Changes to a minibinder against a plasmid pRiA4b ORF-3-like protein

Our target was the plasmid pRiA4b ORF-3-like protein from Yersiniaceae: MKIYVIKIAVRGVSPMVWRRLRIAADTSLAALHFIFQIVQGWGDDYLHQFHIHGKDFGISYEGGIGFPDNPFRLVIDDFAFDAGDRFTYEYNFFGHWVHDIRVEVIHEDSMLRTPFCMSGHGMLGFRAHFPEKCHPMSKKH

We started from this 75-residue minibinder: SRILEQIRLGANDLIKAAREVLKDDPKKAERMIRKIREEKERLIEAARNSGGDEKKDNRLLIKVMLRLLREILAQ

The predicted pose of the binder on its target:
Amino acid sequence: MKIYVIKIAVRGVSPMVWRRLRIAADTSLAALHFIFQIVQGWGDDYLHQFHIHGKDFGISYEGGIGFPDNPFRLVIDDFAFDAGDRFTYEYNFFGHWVHDIRVEVIHEDSMLRTPFCMSGHGMLGFRAHFPEKCHPMSKKH
Amino acid sequence: SRILEQIRLGANDLIKAAREVLKDDPKKAERMIRKIREEKERLIEAARNSGGDEKKDNRLLIKVMLRLLREILAQ
Repeated sequence: MKIYVIKIAVRGVSPMVWRRLRIAADTSLAALHFIFQIVQGWGDDYLHQFHIHGKDFGISYEGGIGFPDNPFRLVIDDFAFDAGDRFTYEYNFFGHWVHDIRVEVIHEDSMLRTPFCMSGHGMLGFRAHFPEKCHPMSKKH
Repeated sequence: SRILEQIRLGANDLIKAAREVLKDDPKKAERMIRKIREEKERLIEAARNSGGDEKKDNRLLIKVMLRLLREILAQ
């Protein structure tokens, strides 16, 4: 199974708030949004968007902008990333929480669990009591 | 139409996650998959009854998907 190791880091925050994740190559952008919400301890309370190769993607909500592409159809591997490539994920447009996502590793391994939070640090503060660690996902690795 | 496709694709995403996360506990995986299929059917029914308000139906879809993925990952 083809898998991606990605690092999501909150831009401009010190000490750094970040998570390192293992995800399947066929993870949709919609599923990735859910994964980011969970590992950061958020509840999908604000609008979001991805910015990838000069284009914006996301789930269309009432009160937000619409997106022409279906994020449930687009999977991470469709973007033909190489290791070292980057994109962004923004959540809470009023708070301007931009996250830098770096594709760290792309490899084959059918024995590793996906999705899985490998490591992380910190918590961005409006859902104050989610675990900083990638709680149950990290215990088995 | 668009919302029904999103519900189907989202349910498939959760089923894949349940199989991967719970691959060492097939009984627990099957219970989670059954729950996902039940919620999928409820979402389909709600979307048909709403007359296709995609943005409102997306809000419900996302709340259900997020809750279920949390349950899967909490295993």

All structures and binding effects here were computed, and none was tested by experiment.

Under M65I, in the binder's third helix, predicted affinity moved downward. Methionine had rested against the target's F34, and isoleucine reached both F34 and F72. Elsewhere, binder L9 and L66 lost touch with target R73 and G43, so the branched side chain may have shifted how the helices sat. The starting design remained the incumbent.

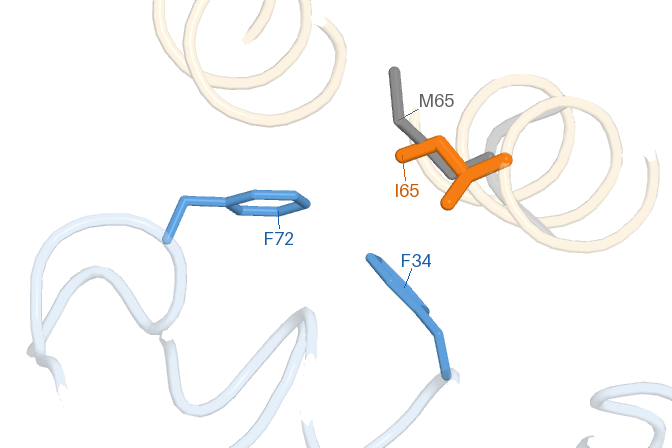
M65I beside target F34 and F72, with the old side chain in gray, the new one in orange and target residues in blue. These views use one predicted model apiece and draw its polar contacts as dashes; a bond that most other predictions lack is treated as absent in the text.

For D13L, in the first helix, predicted binding was lower. Aspartate had made a hydrogen bond to target S28, whereas leucine lay against target A31, and binder K16 lost its bond to the backbone of target D26. A greasy contact apparently could not repay those polar ones.

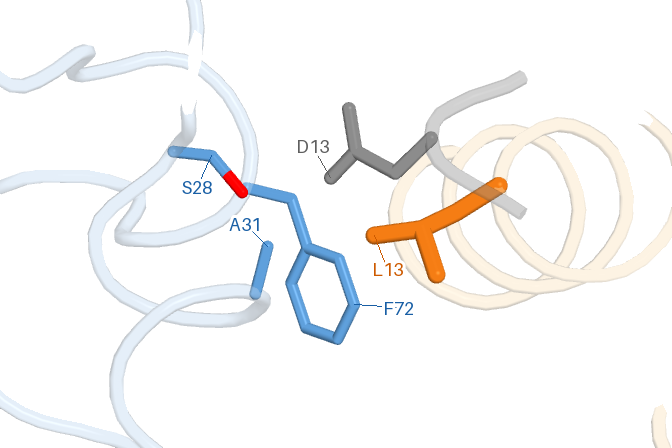
D13L with target S28, A31 and F72.

Applied to the third helix, K63Q was predicted to be neutral for binding and was not kept. Lysine had a hydrogen bond to the backbone of target G43 and a salt bridge to target D45. Glutamine held neither, although new contacts elsewhere may have compensated.

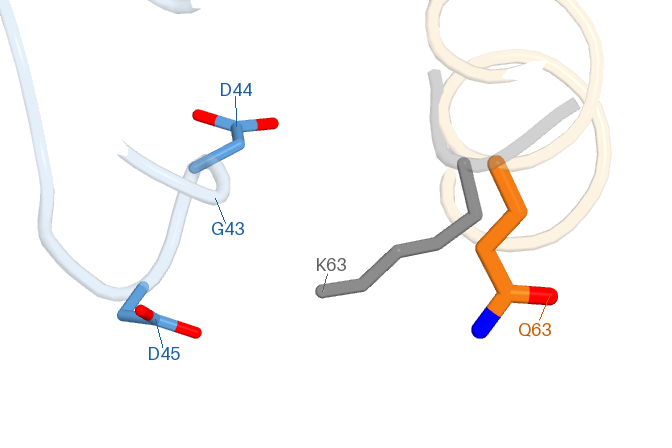
K63Q with target G43, D44 and D45.

Next came K63F, and the computed verdict was neutral, leaving the incumbent in place. Phenylalanine found no lasting partner, and this time nothing was gained elsewhere. That suggested the lysine's bonds had been worth little, as is common when water competes for charged groups.

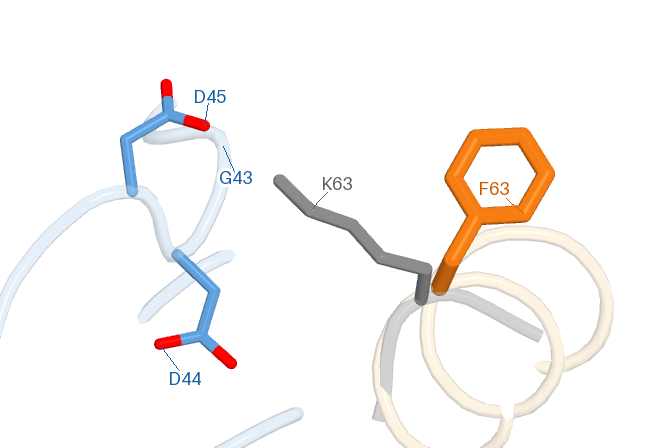
K63F near target G43, D44 and D45.

For the binder carrying L9A, in the first helix, modelled association was disfavored relative to the incumbent. Leucine had leaned on both F72 and R73 of the target. Alanine reached only F72, and probably left this patch underfilled.

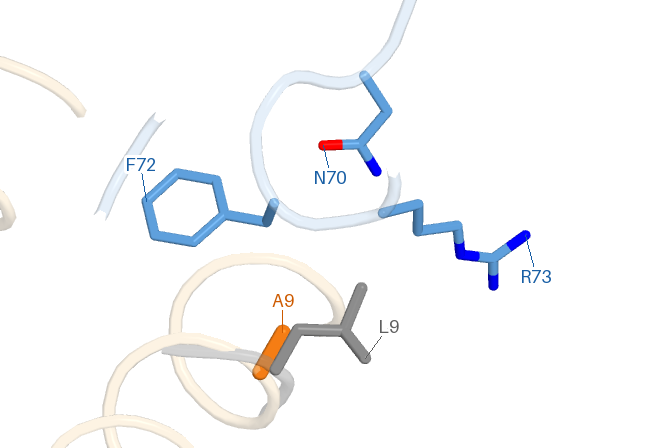
L9A with target N70, F72 and R73.

When L9F was introduced, binding was predicted to weaken. The ring still met target F72 and R73, while binder K63 lost its bonds to target G43 and D45. Since those bonds had seemed dispensable, the contacts offered no clear explanation. Perhaps leucine simply fitted better than either a smaller or a bulkier side chain.

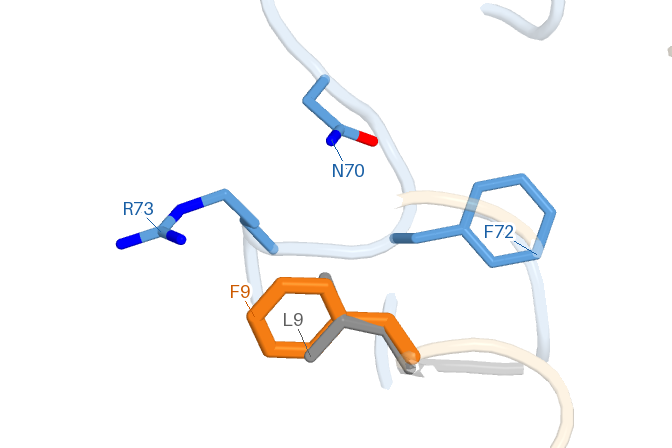
L9F beside target N70, F72 and R73.

Under K16Y, farther along the first helix, expected affinity fell. Lysine had held target D26 through both a salt bridge and a hydrogen bond to its backbone. Tyrosine only grazed target M1, A24 and D26, so the loss plausibly came from leaving that acid without its positive partner.

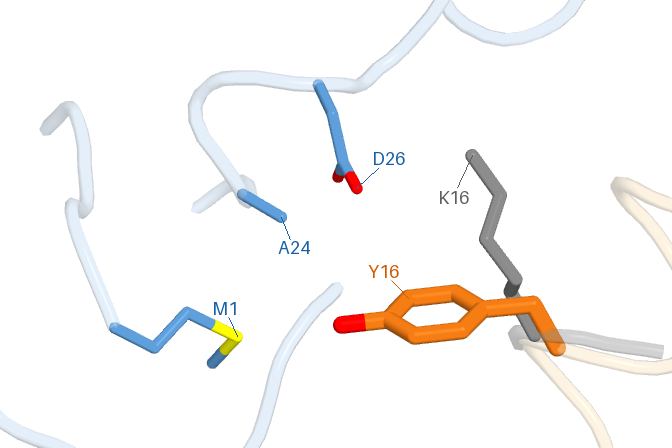
K16Y with target M1, A24 and D26.

For D13P, predicted binding was far lower. The hydrogen bond to target S28 vanished, proline made no persistent contact, and binder K16 lost both its links to target D26. Proline lacks the backbone hydrogen a helix relies on, so a distortion may have spread to the next turn.

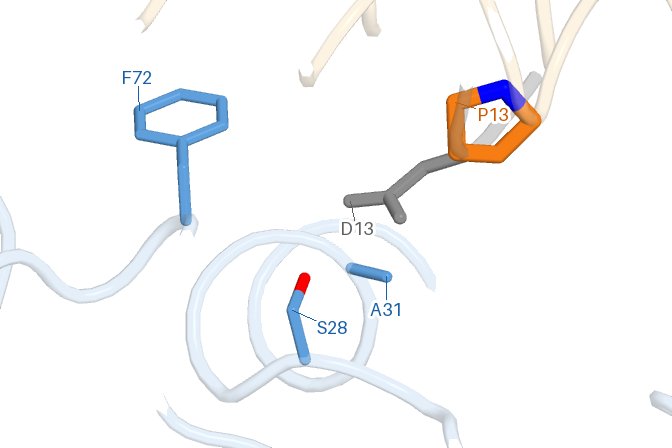
D13P near target S28, A31 and F72.

Applied to the far end of the first helix, V21K was predicted to be neutral and was set aside. Valine's backbone had hydrogen-bonded to target R113, whereas lysine put a like charge near that arginine. Binder L73 also shifted from target I38 to P115, and binder E5 packed less against target R73. Why this all evened out was unclear.

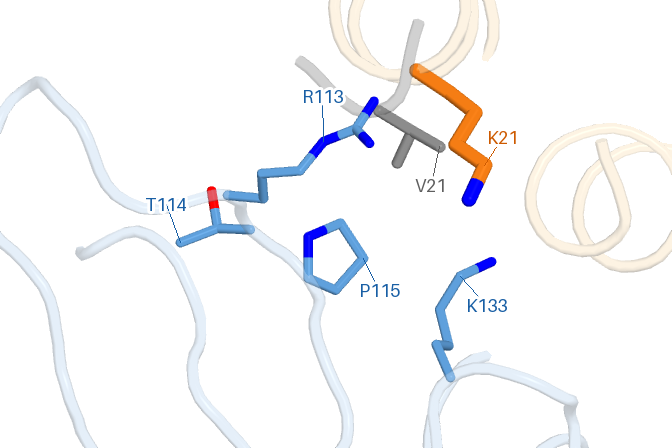
V21K with target R113, T114, P115 and K133.

Then came D13V, and the computed verdict was a large loss. Like leucine, valine traded the hydrogen bond to target S28 for contact with target A31, and binder D53 came close to the similarly charged target E62. Valine's poorer fit to helical geometry may have added to the cost.

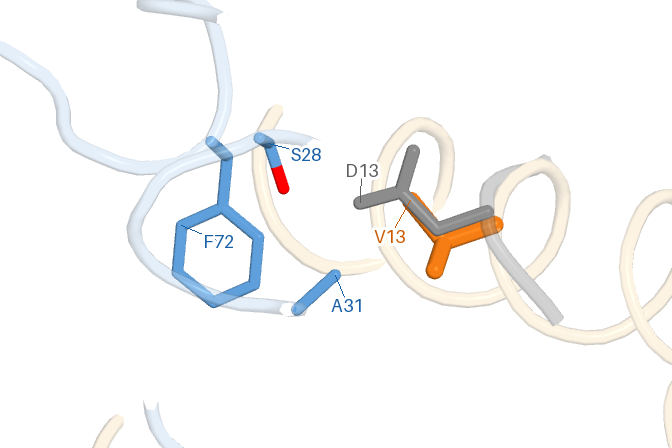
D13V beside target S28, A31 and F72.

For the variant carrying V21E, predicted association was less favorable than for the incumbent. You might have expected glutamate to pair with target R113. It formed no stable contact at all, and the backbone hydrogen bond to that arginine disappeared. Lysine had lost the same bond without penalty, so that alone did not explain the result.

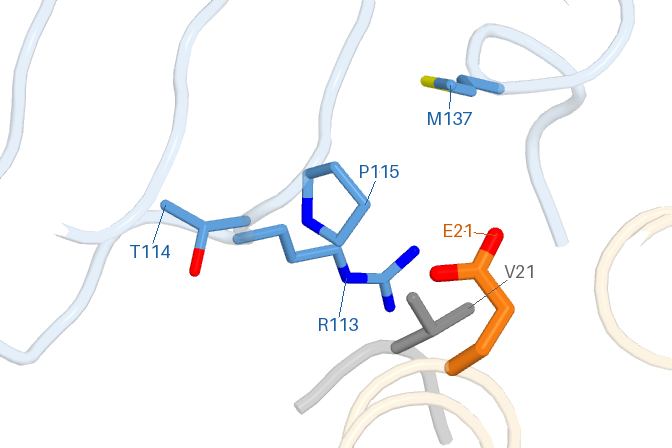
V21E with target R113, T114, P115 and M137.

When L73M was introduced near the end of the third helix, binding was predicted to improve. Leucine had touched only target I38, while methionine lay against target I35, I38 and P115. Its longer, more flexible chain presumably settled farther into this hydrophobic patch. This variant became the incumbent, and L73M was carried forward.

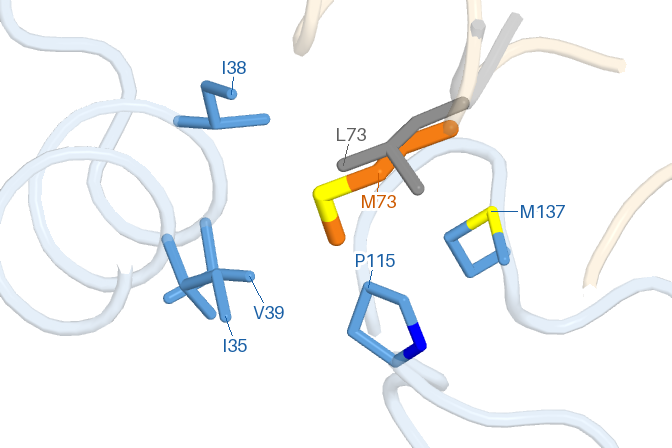
L73M among target I35, I38, V39, P115 and M137.

Under D13N, the new incumbent's predicted affinity dropped steeply. Asparagine is close to aspartate in shape and kept the hydrogen bond to target S28, so the contacts did not account for the drop. What every replacement here had removed was the negative charge, which may have mattered in itself, perhaps by helping to position binder K16.

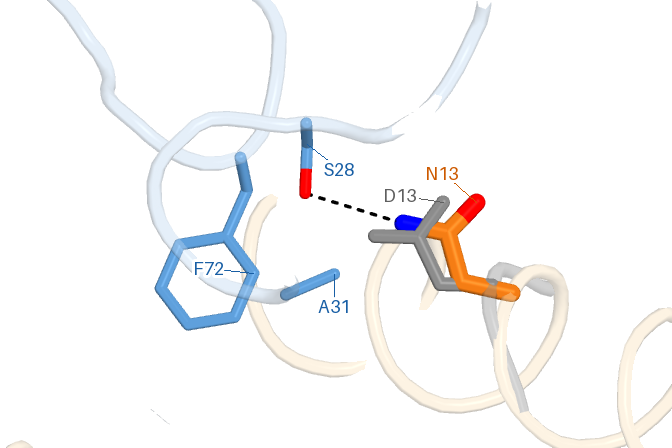
D13N with target S28, A31 and F72.

For E5L, early in the first helix, modelled binding was lower. Glutamate had formed a salt bridge with target R73, and leucine merely brushed target N70 and R73. Binder R2 also let go of target D69 and N70, while other contacts rearranged. The charge pair seemed to help hold this end of the helix down.

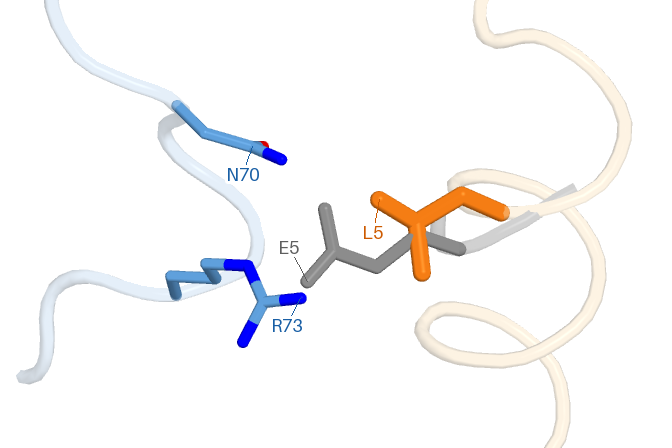
E5L near target N70 and R73.

Applied to the third helix, I62S was predicted to be beneficial for binding. Isoleucine had pressed against target F34, D44, I59, Y61 and F72. Serine kept only F34 and Y61, but added a hydrogen bond to that tyrosine. Elsewhere, binder Q6 gained a hydrogen bond to target N70, binder D13 met target A31, binder K55 switched its hydrogen bonding from target E62 to G64, and binder K63 lost its bonds. A small polar residue may have let the binder settle more comfortably. This variant, with both I62S and L73M, became the incumbent.

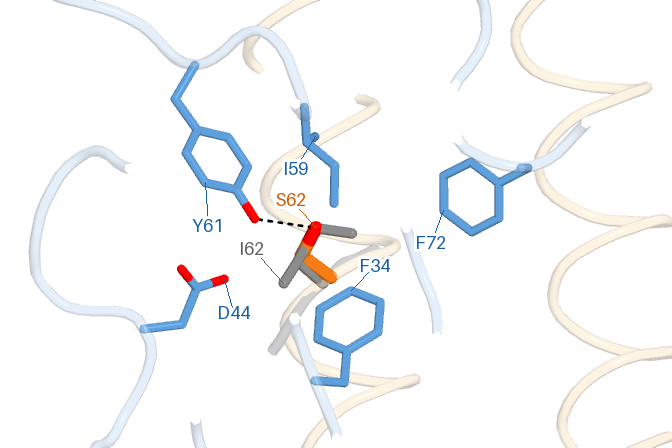
I62S among target F34, D44, I59, Y61 and F72.

With Q6M, in the first helix, the computed verdict was neutral. Methionine stayed against target F72 but gave up glutamine's hydrogen bond and packing with target N70, while binder M65 gained contact with target F72. The exchange appeared roughly even, and the change was not kept.

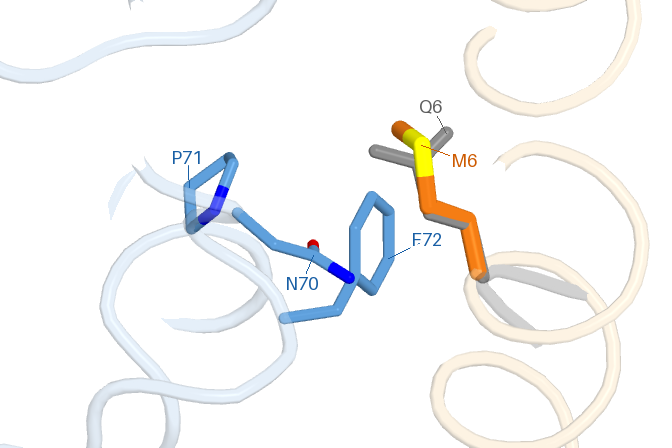
Q6M with target N70, P71 and F72.

The best design of the series therefore carried I62S and L73M, and its predicted binding ranked far above that of the start.

Its sequence was: SRILEQIRLGANDLIKAAREVLKDDPKKAERMIRKIREEKERLIEAARNSGGDEKKDNRLLSKVMLRLLREIMAQ

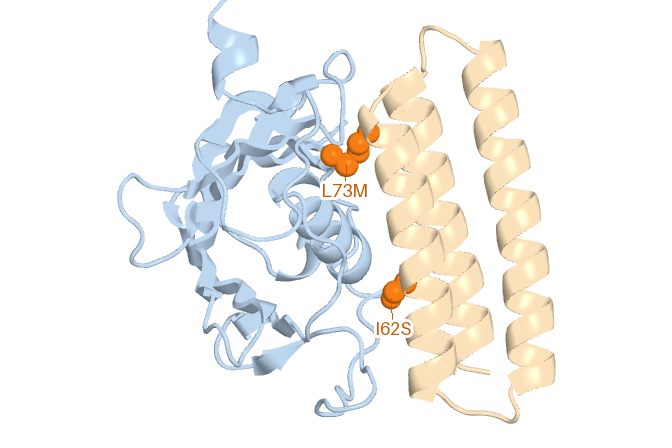
The whole final complex, with the target in pale blue, the binder in pale orange and the side chains of binder S62 and M73 as orange spheres.

So what did this target want from a binder? On the third helix, the predictions favored a hydrophobic face against target F34, I35 and I38, made of binder M65, L66, L69 and M73. Methionine was preferred to isoleucine at 65 and to leucine at 73, where it also reached target P115. At binder position 62 they favored a small hydrogen-bonding side chain beside target Y61, while position 63 tolerated quite different replacements.

On the first helix, they favored leucine at 9 against target F72 and R73, flanked by charged residues: glutamate at 5 for target R73, aspartate at 13 by target S28, and lysine at 16 for target D26. Binder position 6 accepted glutamine or methionine, and 21 accepted valine or lysine. The predictions argued against shrinking or enlarging binder L9, putting glutamate at 21, and removing the charges at 5, 13 or 16, above all at 13, where even asparagine was very costly.